# Substitutions in a minibinder against a Gigaspora margarita kinase-like protein

The target is a kinase-like protein from Gigaspora margarita.

Target sequence: MNIIDCQKLVDLNDLNETFWLGYCYEYGIGVKNDEYEAFKHYNASAETGDSNGIYQVGQCYYLGIGIKKDKYKAFLHYRKSAEARNSIGIWKTAICYFYGVGVEKNIAEYYNWFKK

Starting binder sequence: QFLSLSGVTLEELEDQLSGYDFTDEDIKYLKKKDPKKLKKLRKLAKINNKIFQKHRDGKISRKEFEKEMNKTAKVIKKIAKKVKKKVKKAKKQ

In silico complex, binder last:
Amino acid sequence: MNIIDCQKLVDLNDLNETFWLGYCYEYGIGVKNDEYEAFKHYNASAETGDSNGIYQVGQCYYLGIGIKKDKYKAFLHYRKSAEARNSIGIWKTAICYFYGVGVEKNIAEYYNWFKK
Amino acid sequence: QFLSLSGVTLEELEDQLSGYDFTDEDIKYLKKKDPKKLKKLRKLAKINNKIFQKHRDGKISRKEFEKEMNKTAKVIKKIAKKVKKKVKKAKKQ
């Protein structure tokens, strides 16, 4: 799928288009792989309140996609996506507490986040 | 869903290892000097992910979860002690 195909898909659906552009740039689908562009589009998606975008910004900080790795900022975005009821975000937040990823290890918070 | 059911990414493995008192130096040693032991740790991390998934899905109780996690933790901690001993020896040289 090239960039014209990605843009047509975004235009036709009118939802999550900036998220899908970020995905295309991250994996080089229809465009040349470009992690900086991936991060920019995921971040733009997150700024609209899209919980999937917020989660993916967390992934960018976690993996260093288009931005310097920062596990604390990854944790903050996972938690924000979890507060927006993103199920993957909830699970990532719980795991971060269990292992102490970007936050101090806290088993009680692990169990608290699974109640949600 | 980016929880890999077929494998554990290196980043996921490093996160689990940090939770078992592996330092960055311990992990660097494993990557450079003992990839077989790193592979064994990756298999244990895969088992841990399955235990988490069962607990998340409500298929096991908290008590069962802790029991299963303790089984893998014992093996991981034993490996950690061996790695830390070798890292200390390497630093003395």

All structures and binding outcomes described here are computational predictions, not measurements.

## Step 1: L3F, E11R, F65L

Together, L3F, E11R and F65L seem to diminish predicted affinity. Reversing the charge at binder position 11 trades salt bridges to target Lys69 and Lys71 for one to Glu35, and the binder shifts. The other substitutions lose packing against target Trp91 and Phe98.

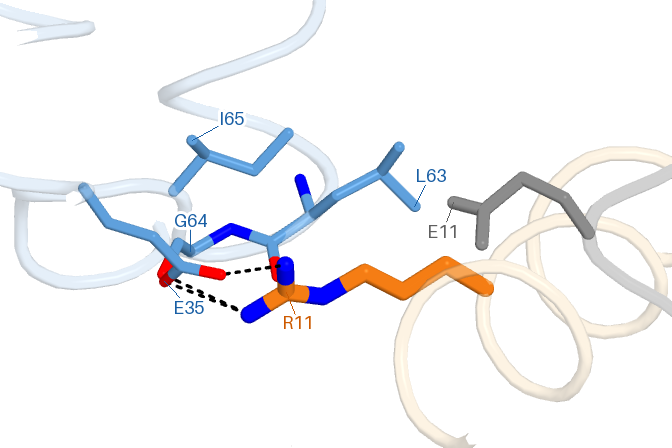
E11R (old binder overlaid on the new pose; old side chain gray, new orange) beside target Glu35, Leu63 and Ile65 (blue). Throughout, dashed lines are the polar contacts of just the one model drawn; only those that persist from model to model count as bonds in the text.

## Step 2: D15A, G19A

Modeling suggests that, upon D15A and G19A, the binder loses affinity. Alanine cannot reproduce binder Asp15's hydrogen bond to target Tyr62 or its salt bridge to Lys71. Binder position 19 exchanges a backbone hydrogen bond to target Lys105 for contact with Tyr99.

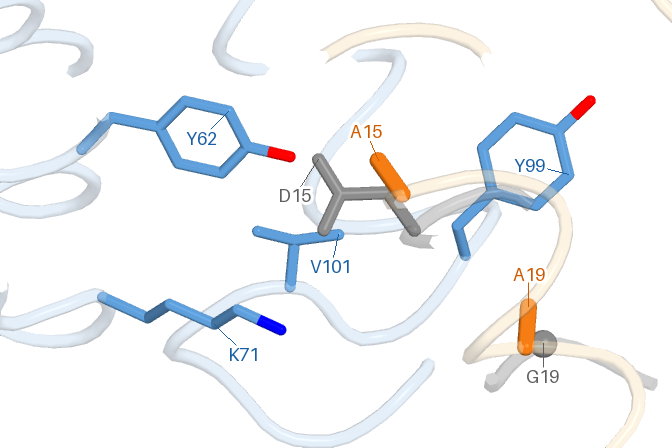
D15A and G19A with target Tyr62, Lys71, Tyr99 and Val101.

## Step 3: D15S, R56S

With D15S and R56S, the binder is expected to bind less tightly. Its Ser15 still hydrogen-bonds to target Tyr62 but lacks aspartate's salt bridge and packing, while its short Ser56 no longer reaches target Trp91.

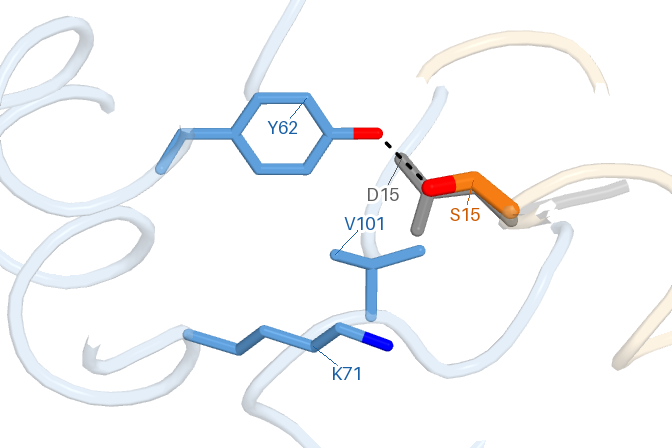
D15S with target Tyr62, Lys71 and Val101.

## Step 4: P35D, F52L, H55Y

P35D, F52L and H55Y appear to lower computed affinity. Binder Leu52 meets target Trp91 but loses Phe98 and Tyr110, perhaps for want of a broad ring. Binder Tyr55 gains aromatic packing but drops the hydrogen bond to target Tyr110. Position 35 makes no lasting contact.

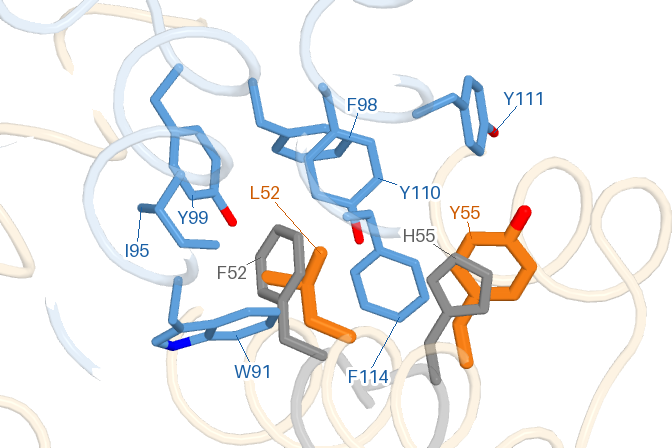
F52L and H55Y among target Trp91, Phe98, Tyr110 and Phe114.

## Step 5: Q16M, R56K

Modeling suggests that, upon Q16M and R56K, the binder gains affinity, and both substitutions are carried forward. Its Met16 lies against target Tyr99 without glutamine's hydrogen bond, so a nonpolar partner may suit that ring. Binder Lys56 keeps arginine's contacts, and a change in pose brings binder Glu11 to target Gln59 and Lys92.

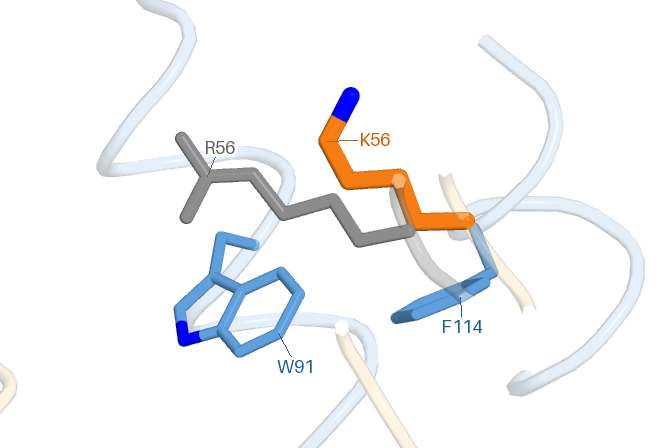
R56K with target Trp91 and Phe114.

## Step 6: G7D, M16Q

With G7D and M16Q, the binder is expected to bind less tightly than the best design so far. Its Gln16 regains the hydrogen bond to target Tyr99, while its Glu11 leaves target Gln59 and Lys92. Binder Asp7 makes no stable contact, which points to methionine's value without isolating it.

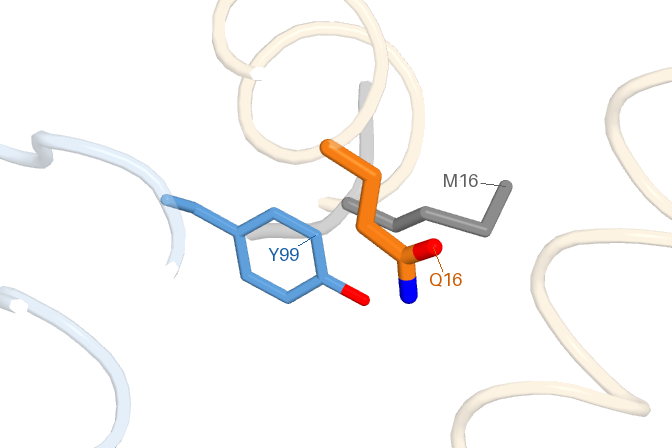
M16Q beside target Tyr99.

## Step 7: D15N, Q53Y, R62E

D15N, Q53Y and R62E seem to leave predicted affinity intact, and are not adopted. Binder Asn15 keeps the hydrogen bond to target Tyr62 and packing against Tyr99, suggesting that shape and polarity matter more here than charge. Binder Glu62 adds a salt bridge to target Lys115.

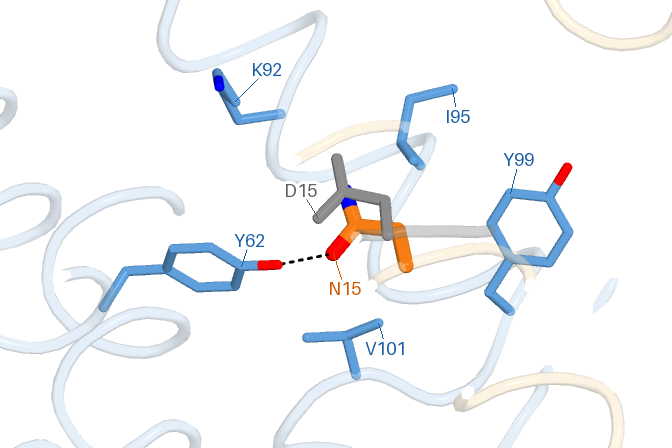
D15N with target Tyr62, Lys92, Tyr99 and Val101.

## Step 8: E11D, N48E

Modeling suggests that, upon E11D and N48E, the binder roughly retains its affinity; neither is kept. As the binder moves, its Asp11 and Asp15 pair with target Lys69 and Lys71 instead of Lys92, possibly an even exchange. Binder Glu48 preserves the hydrogen bond to target Tyr99.

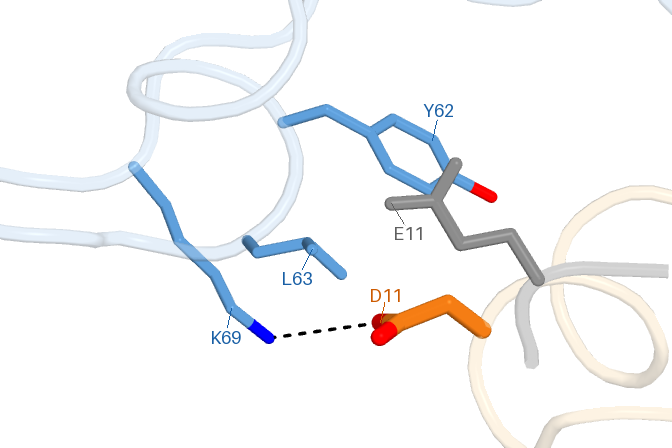
E11D near target Tyr62 and Lys69, with the old binder overlaid on the new pose.

## Step 9: M16Q, H55F, K56R

With M16Q, H55F and K56R, the binder is expected to bind far less tightly. This undoes step 5 and adds a phenylalanine against target Tyr110, Tyr111 and Phe114. The wider aromatic contact apparently cannot compensate for a shifted pose in which binder Glu11 loses target Gln59, Tyr62 and Lys92.

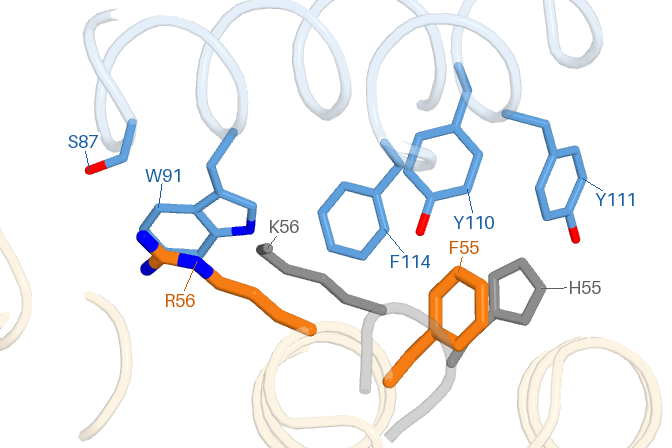
H55F and K56R with target Trp91, Tyr110, Tyr111 and Phe114.

## Step 10: M16W, F52D

M16W and F52D seem to diminish predicted affinity sharply. The variant cannot be placed reliably, so its contacts are unknown. Binder Phe52 otherwise sits among target Ile95 and a cluster of aromatic rings, where burying a carboxylate is probably costly. The bulky tryptophan may also contribute.

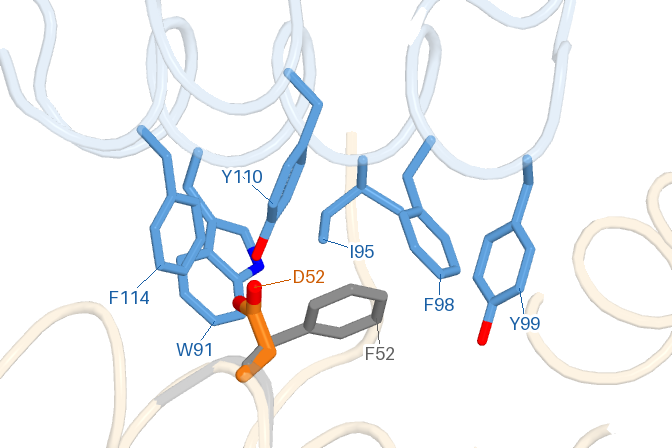
F52D, overlaid on the earlier pose, among target Trp91, Ile95, Phe98, Tyr99 and Tyr110.

## Step 11: D15L, Q53Y, R62H

Modeling suggests that, upon D15L, Q53Y and R62H, the binder loses affinity. Its Leu15 packs against the target but can neither hydrogen-bond to Tyr62 nor pair with the charge of Lys92. This is the likeliest cause, since the other two positions keep their partners.

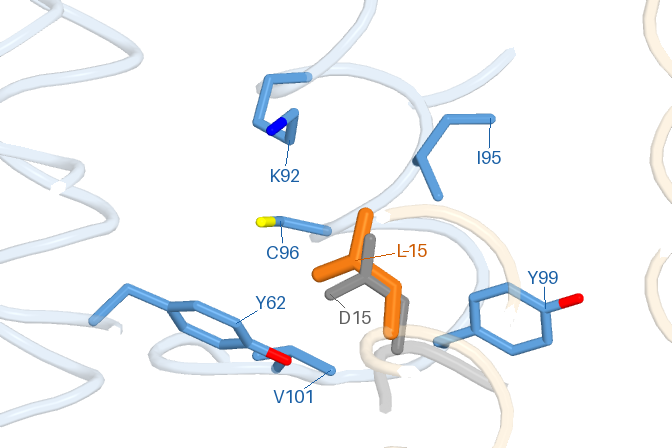
D15L with target Tyr62, Lys92, Tyr99 and Val101.

## Step 12: L10D, N48Q, K56R

With L10D, N48Q and K56R, the binder is expected to bind more tightly, making this the best design so far. The substituted residues' contacts do not explain why: position 10 has no steady partner, and positions 48 and 56 keep theirs. Elsewhere, binder Asp15 and His55 gain packing against target Val101 and Tyr110, respectively.

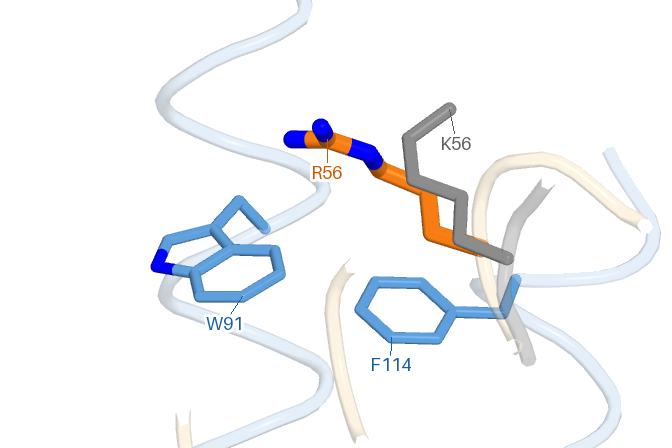
K56R with target Trp91 and Phe114.

## Step 13: D15I, N49W, R62Y

D15I, N49W and R62Y appear to reduce computed affinity greatly. Nonpolar binder Ile15 forfeits the polar bonds to target Tyr62 and Lys92. Binder position 49 moves from target Trp91 to Ile95 and Tyr99, and binder Glu66 loses its hydrogen bond to target Tyr111.

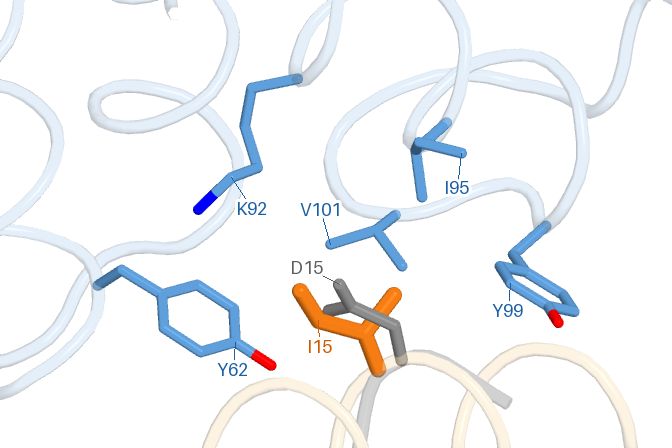
D15I with target Tyr62, Lys92 and Tyr99.

## Step 14: E14L, N49Y

Modeling suggests that, upon E14L and N49Y, the binder suffers a large loss of affinity. Its Tyr49 stays on target Trp91, but its Leu14 loses target Tyr62 and Lys71. Binder Glu11 and Asp15 also stop pairing with target Lys92, so weaker charge complementarity is a plausible cause.

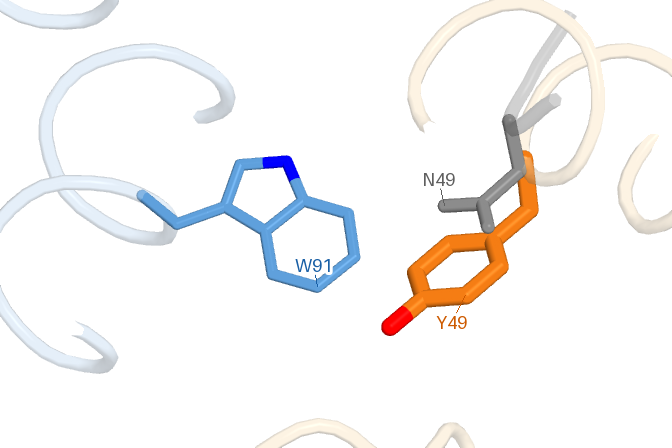
N49Y beside target Trp91.

## Step 15: F52Y, R56H

With F52Y and R56H, the binder is expected to bind much less tightly. Its Tyr52 loses target Phe98 and Tyr99, perhaps because the hydroxyl fits this nonpolar site poorly, and its shorter His56 loses target Trp91.

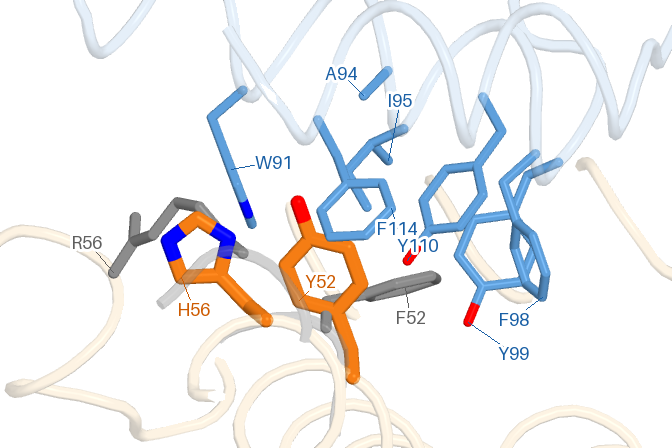
F52Y and R56H with target Trp91, Phe98, Tyr99 and Phe114.

## Step 16: R62S, E66W

R62S and E66W seem to diminish predicted affinity. Binder Ser62 still touches target Tyr111, but binder Trp66 replaces a hydrogen bond to that tyrosine with packing against target Phe98 and Ile107, possibly a poor trade.

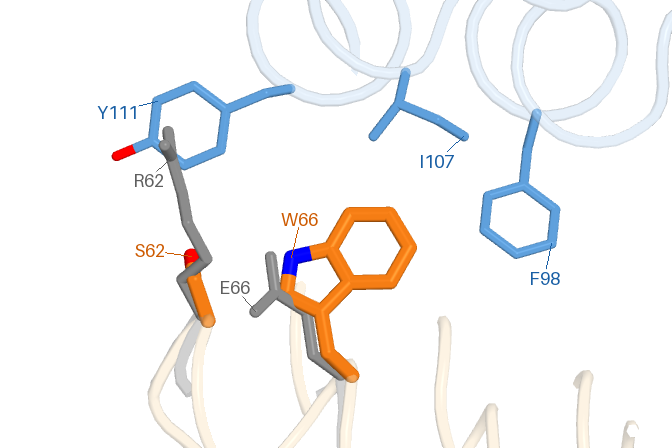
R62S and E66W with target Phe98, Ile107 and Tyr111.

## Step 17: E11D, Q53N, R62A

Modeling suggests that, upon E11D, Q53N and R62A, the binder keeps about the same affinity; none is carried forward. Binder position 11 again switches from target Lys92 to Lys69. Binder Asn53 only grazes target Trp91, while even alanine at binder position 62 contacts target Tyr111.

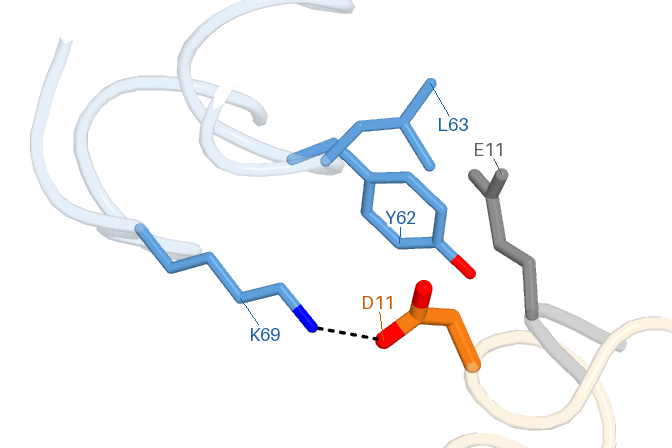
E11D beside target Tyr62, Leu63 and Lys69, with the old binder overlaid on the new pose.

## Step 18: S6F, D15I, G19Q

With S6F, D15I and G19Q, the binder is expected to bind far less tightly. Its Ile15 again lacks the polar bonds to target Tyr62 and Lys92, and its Gln19 loses glycine's backbone hydrogen bond to target Lys105. Binder Phe6 finds no consistent partner.

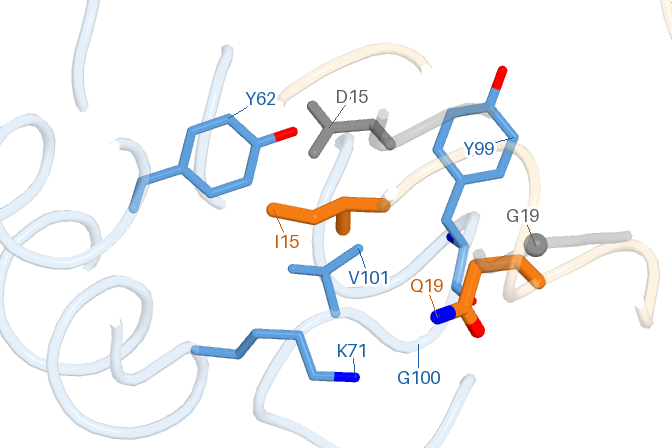
D15I and G19Q near target Tyr62, Tyr99 and Val101, with the old binder overlaid on the new pose.

## The final design and the target's preferences

The best design overall comes from step 12. It differs from the start by L10D, Q16M and N48Q, and is predicted to bind far better.

Final sequence: QFLSLSGVTDEELEDMLSGYDFTDEDIKYLKKKDPKKLKKLRKLAKIQNKIFQKHRDGKISRKEFEKEMNKTAKVIKKIAKKVKKKVKKAKKQ

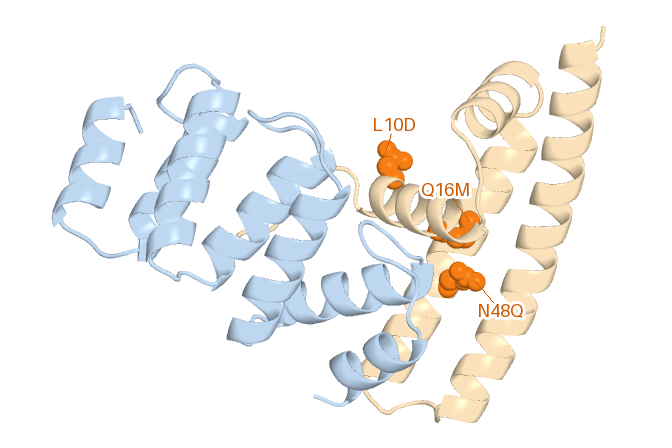
The final complex, with the target pale blue, the binder pale orange and side chains that differ from the start as orange spheres.

The predictions favor a binder that covers the target's aromatic surface and offers acidic residues to the neighboring lysines. Because substitutions always come in groups, each positional preference is an inference.

On the binder's third helix, Phe52 spans target Trp91, Ile95, Phe98, Tyr99 and Tyr110, and variants with leucine, tyrosine or aspartate there all fare worse. Histidine is favored at 55, as is a long arginine or lysine at 56 to reach both target Trp91 and Phe114. On the fourth helix, binder Phe65 and Glu66 engage target Phe98 and Tyr111. Binder positions 48, 53 and 62 tolerate some variety.

On the first helix, the predictions favor acids at 11 and 14, aspartate or asparagine at 15, methionine at 16 against target Tyr99, and glycine at 19 for its backbone bond to target Lys105. They disfavor shrinking binder position 15 or 56, placing large rings at 49, and trading the polar bonds at 14, 15 or 66 for hydrophobic bulk.